# Mutating a minibinder against a Bacillaceae helix-turn-helix protein

The target was a helix-turn-helix protein from Bacillaceae, possibly a single domain of it: MELGTTLRRMRRNAGYSQEFFSEKMHMSRSNISKLESNKLDIRGRDLIRWAQETNSQDILIALVCNVDVASAGQMIADTLQSVGTILLGGLI

The starting design was an 86-residue helical minibinder: SNAELAFEVAKLVVAIIAKAVGVDPEIAKEYMERINKAAEEGDYLEGVRGLKELMEEVKKNSDNPEVYDEDVEMLDEMEKIFEAAQ

Predicted complex (target, then binder):
Amino acid sequence: MELGTTLRRMRRNAGYSQEFFSEKMHMSRSNISKLESNKLDIRGRDLIRWAQETNSQDILIALVCNVDVASAGQMIADTLQSVGTILLGGLI
Amino acid sequence: SNAELAFEVAKLVVAIIAKAVGVDPEIAKEYMERINKAAEEGDYLEGVRGLKELMEEVKKNSDNPEVYDEDVEMLDEMEKIFEAAQ
């Protein structure tokens, strides 16, 4: 339930303003703000792109540890970094 | 294969989203166990169908469930790929 705080951290750690990041994400600045304040739920493909554009795949893996979906965190980090382009390019 | 990699990424992302929207942790755990077992057995079609069912739990817990329509469409395409591979 605190995913918006994590999204904001990811953007800020990359050094991006909301305005600049909205252009990278092809989203309105208002939507960026709503996502970061938990006023709008993030869809899965935007979550992937958020991690890619902020180089924060490690933070996604930390979130997964509380859902018991991964037994090999490093393999998952490598997979997310390798497959993100494929998901955006192949499935979009 | 690219479809299997996409499935593994989708599995992780759906699990994160389920937690974020407040799906009951025991329900999410049961779904993830089914999905992981299906994948371990090579039954990616059952795995994708399990992910689609978990997405329904996600939508029940979301104040704006329509944002997930594109995610479900991506899972539908993944299902078609694994159906064709049988």

The target site combined hydrophobic helical residues, including Leu3, Val64, Ile76, Leu88 and Leu91, with a highly charged loop at Lys39 to Arg43 and a mixed loop at Val67 to Ser71. All structures and binding outcomes here were computed rather than measured.

Each mutant was compared with the reference, the best design up to that point. The starting design, which served as the first reference, could not be placed reliably on the target.

## The binder's helices and loops

The interaction made by the D63Y/E70G mutant was predicted to lose strength against the reference. It removed acidic side chains from a binder loop and helix 4, adding an aromatic ring and a glycine. Glycine can loosen a helix, but neither design had a trustworthy pose from which to read a cause.

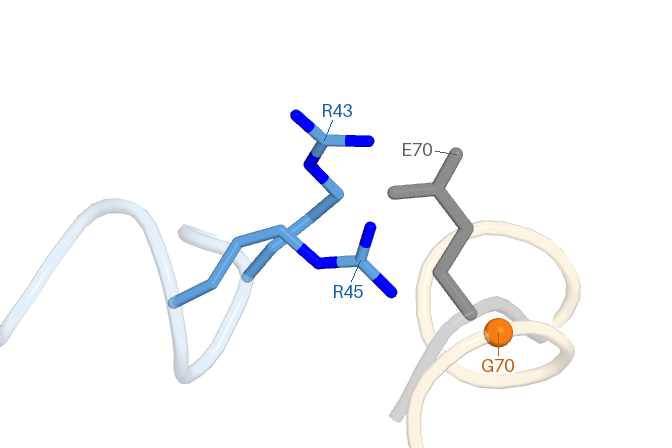
Binder mutation E70G is shown with target Arg43 and Arg45, the old side chain in gray, the new residue in orange and the target's residues in blue. Each close-up shows one of several predicted models, with close polar atoms joined by dashes; the description keeps to bonds found in a majority of the models.

The computed outcome of A15V/K19T/Y68D for target engagement was a loss. Binder helix 1 received valine and threonine, whose β-branched side chains generally suit helices less well, while helix 4 traded a ring for an acid. The binding position remained uncertain.

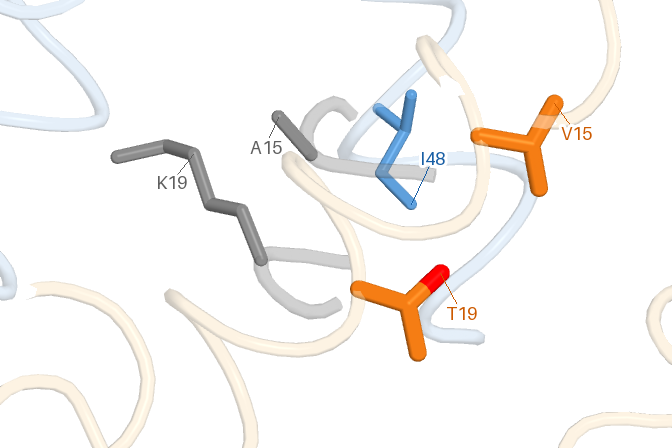
Binder mutations K19T and A15V appear with target Ile48, the old binder overlaid on the new pose.

With V13R/A20D/Y68F, the design was predicted to rank below the reference as a binder. Charges replaced nonpolar side chains in binder helix 1, and Tyr68 lost its hydroxyl. Charges are costly to bury, though the model was too uncertain to show whether these were buried.

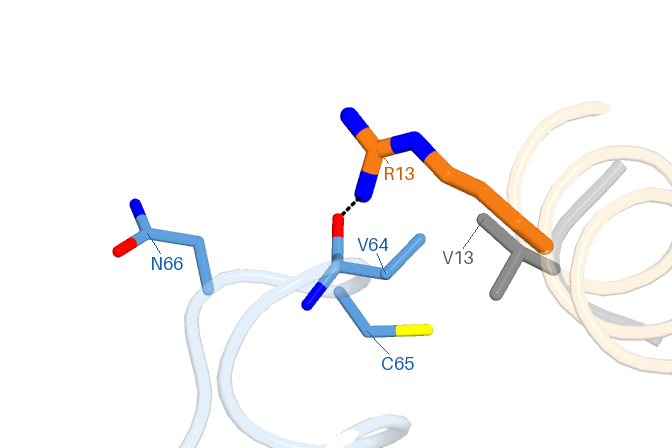
Binder mutation V13R appears with target Val64, Cys65 and Asn66, the old binder superimposed on the new pose.

For I16V/E70M/D71R, predicted affinity went down. The binder's Ile16 in helix 1 became shorter, and neighboring acids in helix 4 became a hydrophobic and a basic residue. No dependable contacts were available to separate the effects of size and charge.

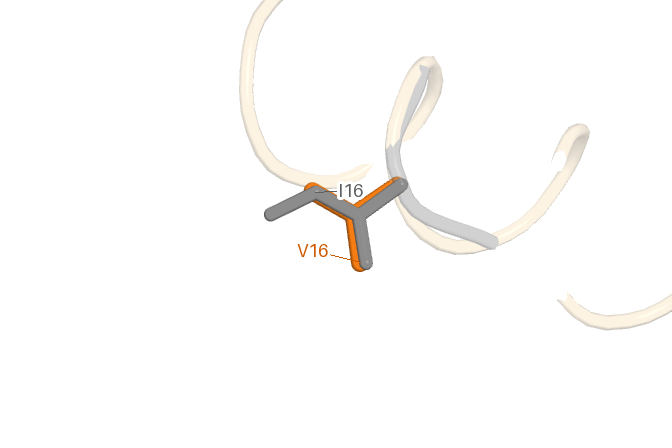
Binder mutation I16V is shown with the old binder laid onto the new pose and no target residue close enough to draw.

In the N2P/A15K mutant, the binder's modelled hold on the target was weaker. Proline restricted the loop at the binder's N-terminus, and lysine put a long, charged side chain on helix 1. The complex stayed poorly defined, leaving the loss unexplained.

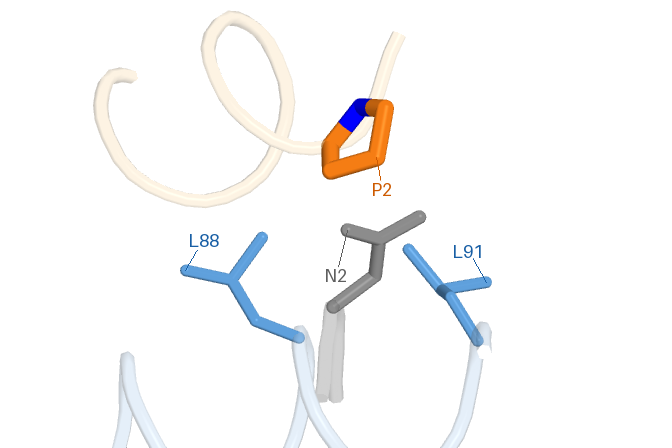
Binder mutation N2P appears with target Leu88 and Leu91, the old binder aligned to the new pose.

The L12M/M32V/N36H mutant made a weaker predicted interaction than the reference. Binder position 12 in helix 1 stayed bulky and hydrophobic, while helix 2 received a shorter, branched side chain and an imidazole ring. Again, no convincing placement emerged.

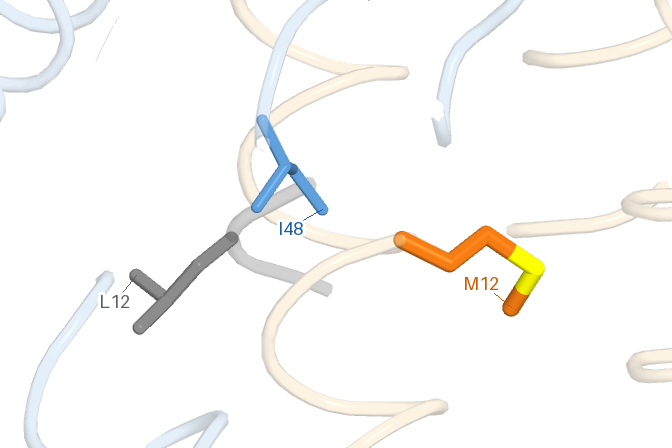
Binder mutation L12M appears with target Ile48, the old binder overlaid on the new pose.

The expected result of A20Y/G22M/E70W was poorer engagement. Each mutation added bulk to the binder, in helix 1, the following loop and helix 4 respectively. Crowding or reduced loop flexibility might have contributed, but the pose was too doubtful to tell.

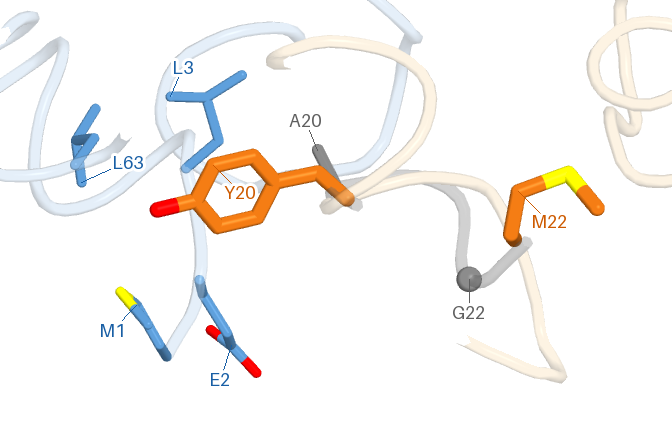
Binder mutations A20Y and G22M are shown with target Met1, Glu2, Leu3 and Leu63.

With N2Y/Y68R, the design fell below the reference in predicted binding. The binder gained a ring in its N-terminal loop and exchanged another for a positive charge in helix 4. Neither new residue had a reliable target partner.

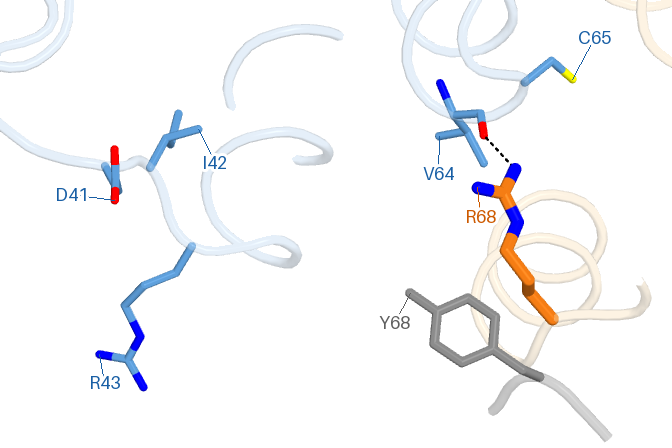
Binder mutation Y68R is shown with target Asp41, Ile42, Arg43, Val64 and Cys65.

Computed affinity dropped for E70L/D71S. Leucine and serine removed adjacent negative charges from binder helix 4, and the placement stayed unresolved. Every replacement of binder Glu70 had accompanied a loss, suggesting a use for the acid, although it was never changed alone.

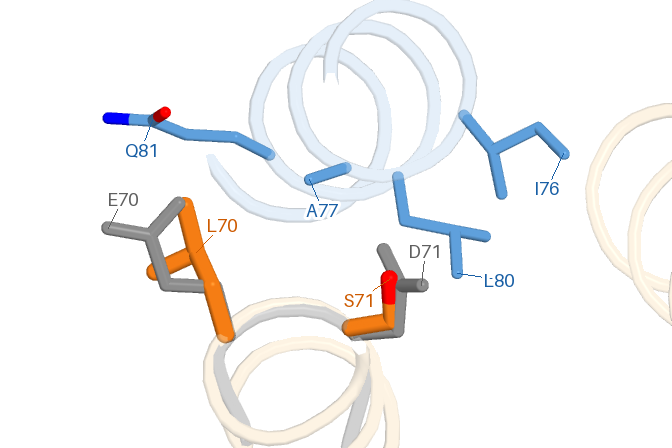
Binder mutations D71S and E70L appear with target Ile76, Ala77, Leu80 and Gln81, the old binder laid onto the new pose.

In the L5A/A6V/A20V mutant, the predicted hold on the target weakened. Hydrophobic bulk shifted along binder helix 1, shrinking at position 5 and growing at 6 and 20, without producing a credible pose. The starting design remained the reference.

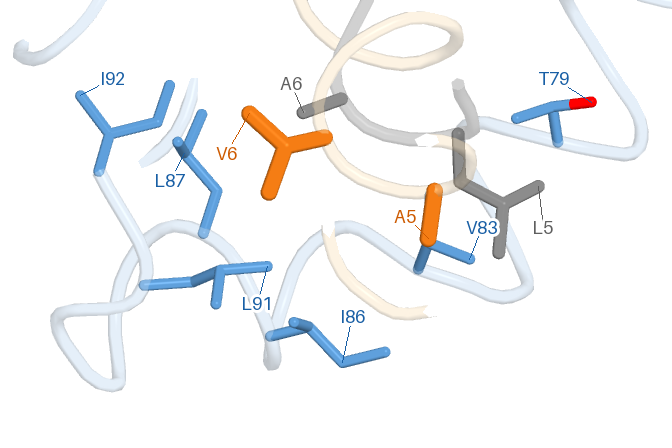
Binder mutations L5A and A6V are shown with target Thr79, Val83, Ile86, Leu87, Leu91 and Ile92.

The interaction made by the L12A/A20S/A28R mutant was predicted to be far stronger than that of the reference. The binder now had a defined pose, in which Ala12 of helix 1 rested against target Ile76 and Ser20 against target Leu3. Binder Arg28, in helix 2, made no consistent contact.

Trimming Leu12 plausibly let helix 1 settle against the hydrophobic surface, and serine may have fitted where the larger aspartate, tyrosine and valine had not. No mutation could be credited individually, and all three were carried forward in the new reference.

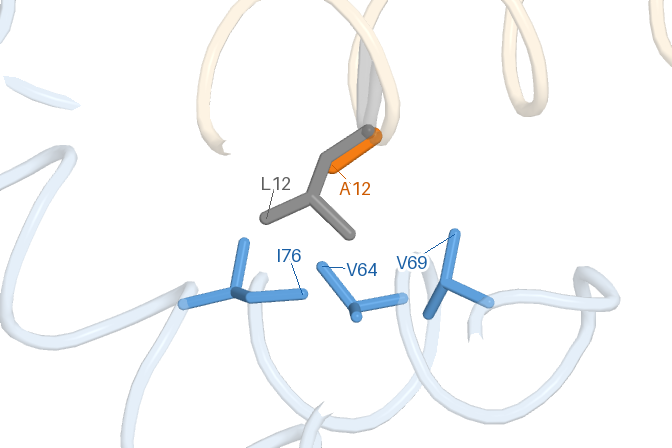
Binder mutation L12A is shown with target Val64, Val69 and Ile76.

## The edges facing the target's loops

The modelled outcome of E8W/K11R/D71S was a large loss of engagement. In the reference, binder Glu8 in helix 1 hydrogen-bonded to target Ser71, and binder Lys11 lay against target Val69. On helix 4, binder Asp71 touched target Arg43 and hydrogen-bonded to the backbone of target Gly44 and Arg45.

The mutant could no longer be placed with confidence. Carboxylates are good acceptors for hydroxyl and backbone NH groups, so bulky tryptophan and short serine may have removed polar anchors, though the arginine could also have contributed. The reference was kept.

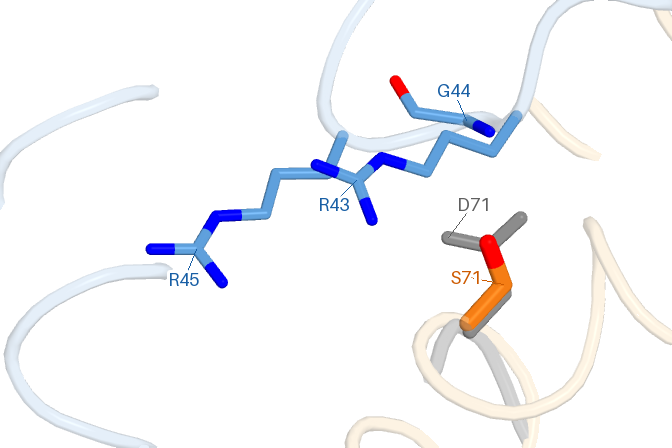
Binder mutation D71S appears with target Arg43, Gly44 and Arg45, the mutant overlaid on the earlier design's pose.

With N61K/N64Q/M74Y, the design ranked above the reference in predicted binding. The binder's loop residue Asn64 had simply rested on target Asp41. Gln64 hydrogen-bonded to the backbone of target Lys39 and Asp41 and packed against Leu40 and Asp41, perhaps because its extra methylene gave the amide enough reach.

Binder position 74, in helix 4, switched from target Leu88 to Ile92, while position 61 in helix 3 had no steady partner before or after. Elsewhere, binder Ala12 gained contact with target Val64, and binder Asp71 lost its bond to Arg45, among other shifts. The loop's new bonds offered a plausible but unisolated explanation, and all three mutations entered the reference.

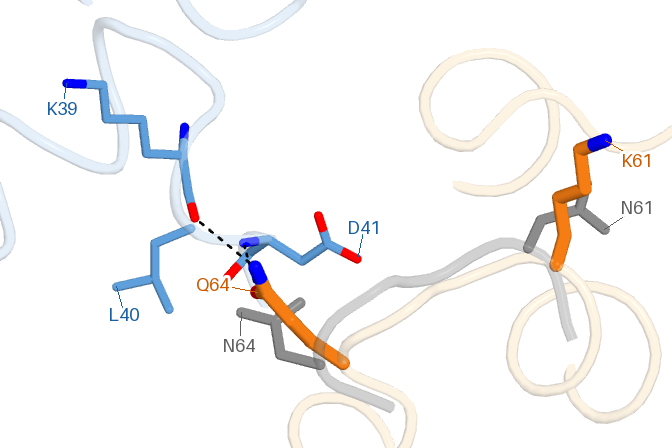
Binder mutations N64Q and N61K are shown with target Lys39, Leu40 and Asp41.

## The face against the target's C-terminal region

Predicted affinity rose with D63S/Y74M. Where binder Tyr74 had contacted only target Ile92, the restored methionine lay against Leu88, Leu91 and Ile92. A flexible chain may follow this aliphatic surface better than a rigid ring.

Binder Leu5 and Val9 also gained packing against target Leu87 and Leu88 respectively, and binder Lys11 formed a hydrogen bond to the backbone of target Val69. Binder Glu8 lost touch with target Met75, as did binder Ala12 with target Ile76. Loop position 63 had no steady contact as either residue, but an indirect effect of removing its charge remained possible. This mutant became the reference.

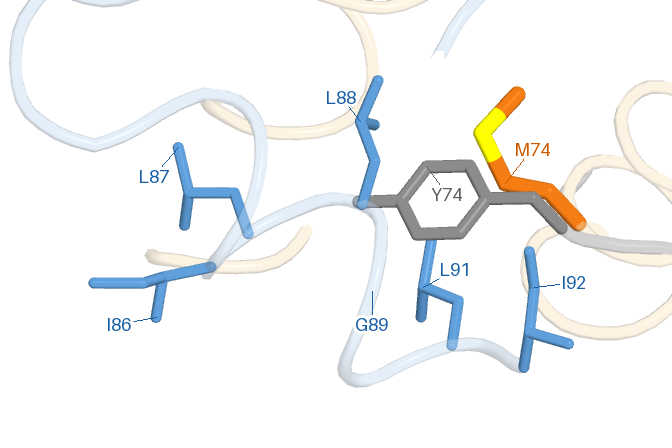
Binder mutation Y74M is shown with target Ile86, Leu87, Leu88, Gly89, Leu91 and Ile92.

In the L5Q/N36A/M74Y mutant, the binder's computed hold was weaker. Binder Leu5 had packed against target Thr79 and Leu87, whereas polar glutamine only grazed Thr79. In helix 2, binder Asn36 had bonded to the backbone of target Asp68 and touched Val69 and Ala70, and alanine, lacking the amide, kept none of this.

Binder Tyr74 retained target Leu88 and Ile92 but lost Leu91, and the hydrogen bonds from binder Glu8 and Lys11 disappeared. Any of these losses could have mattered, and the mutations were dropped.

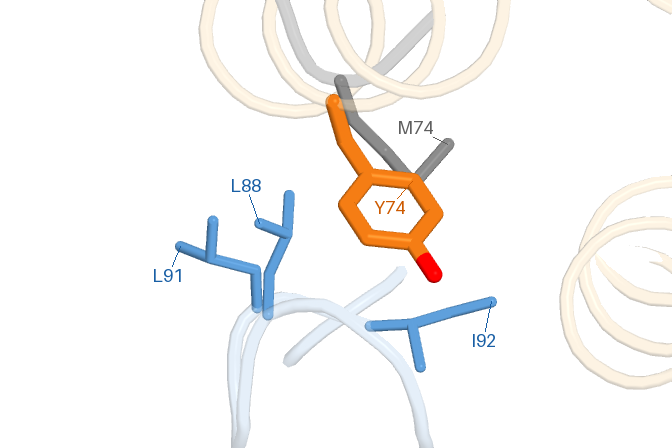
Binder mutation M74Y is shown with target Leu88, Leu91 and Ile92.

The A6V/E40F mutant's predicted interaction was far weaker than that of the reference. Binder Ala6 had only brushed target Leu87, Leu88 and Leu91. Valine packed directly against Leu87, but binder Leu5 lost that same partner, Val9 lost target Leu88, and Lys11 lost its bond to target Val69.

The larger side chain may have displaced helix 1, at a cost that new backbone bonds from binder Asn36 and Asp71 did not repay. Position 40 in binder helix 2 had no steady contact either way, so the contacts could not explain any part it played. The reference stood.

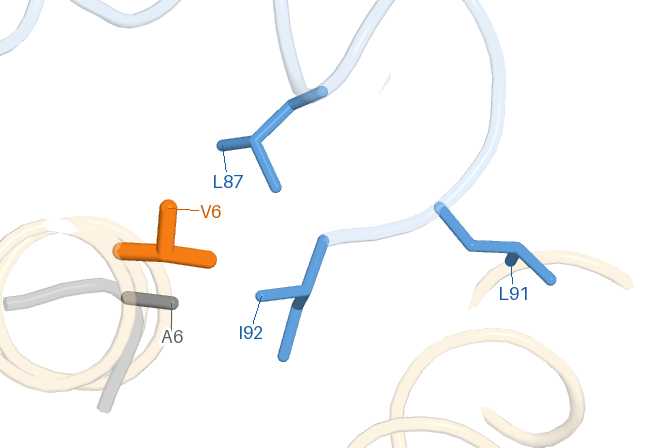
Binder mutation A6V is shown with target Leu87, Leu91 and Ile92.

For E8P/I17L/M74Y, the expected effect on engagement was a loss. Binder Glu8 had bonded to target Ser71 and leaned on Ile76, while proline merely skimmed target Thr79. Binder position 17 stayed in glancing contact with target Ile42 and Gly44, and Tyr74 kept only target Ile92.

Binder Leu5 also lost its packing, and Val9 parted from target Leu88. Proline lacks a backbone NH and may have distorted helix 1, though its effect could not be separated from the others. None of these mutations was kept.

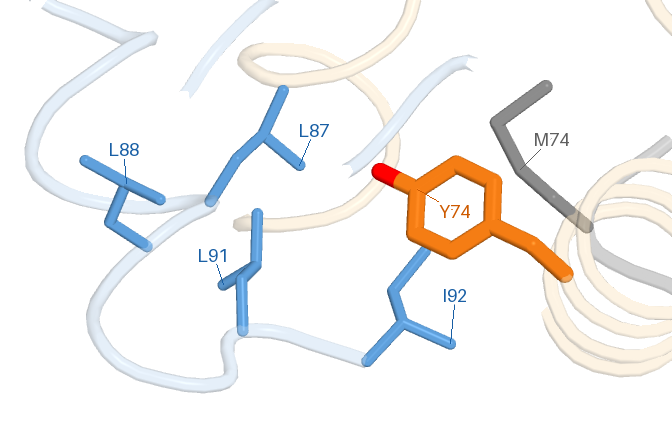
Binder mutation M74Y is shown with target Leu87, Leu88, Leu91 and Ile92.

## The interface as a whole

The best design was the one produced by D63S/Y74M, which differed from the start by L12A, A20S, A28R, N61K, D63S and N64Q. It had a confidently modelled interface and far better predicted binding than the starting design.

Its sequence was: SNAELAFEVAKAVVAIIAKSVGVDPEIRKEYMERINKAAEEGDYLEGVRGLKELMEEVKKKSSQPEVYDEDVEMLDEMEKIFEAAQ

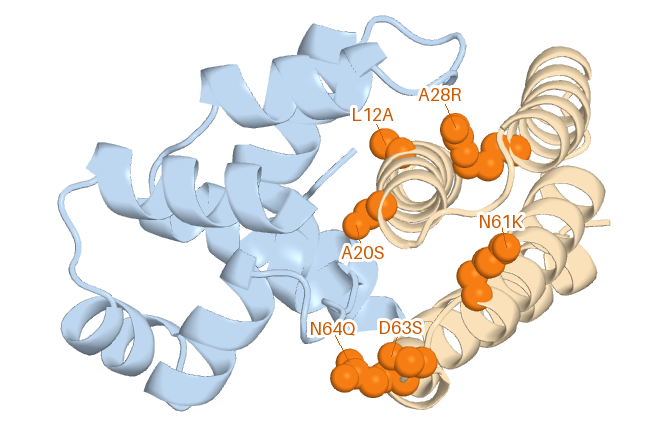
The final complex is shown with the target in pale blue, the binder in pale orange and side chains that differ from the start as orange spheres.

The predictions favored a closely fitting hydrophobic face on binder helix 1. Leu5 and Val9 covered the target around Thr79, Leu87 and Leu88, Val13 met target Ile48, and Ile16 sat among target Leu3, Leu47, Leu63, Val64 and Val67. Small residues at binder positions 6, 12 and 20 appeared to let this face seat. On helix 4, flexible Met74 and Met78 covered the target around Leu91.

Around that core, the models favored polar side chains able to reach the target's loops and backbone. Binder Glu8, Lys11, Lys19 and Asn36 hydrogen-bonded along the target from Asn66 to Ser71, while binder Ser62, Gln64, Tyr68 and Asp71 did so from Lys39 to Gly44. Acidic Glu70 of the binder formed salt bridges with target Arg43 and Arg45.

The predictions argued against enlarging the binder's small helix 1 residues, making Leu5 polar, putting proline or tryptophan at position 8, or removing Asn36 or the acids at 70 and 71. They also leaned toward methionine over tyrosine at 74, although tyrosine appeared in one improved mutant. Because every mutant combined mutations, each of these preferences remained an inference.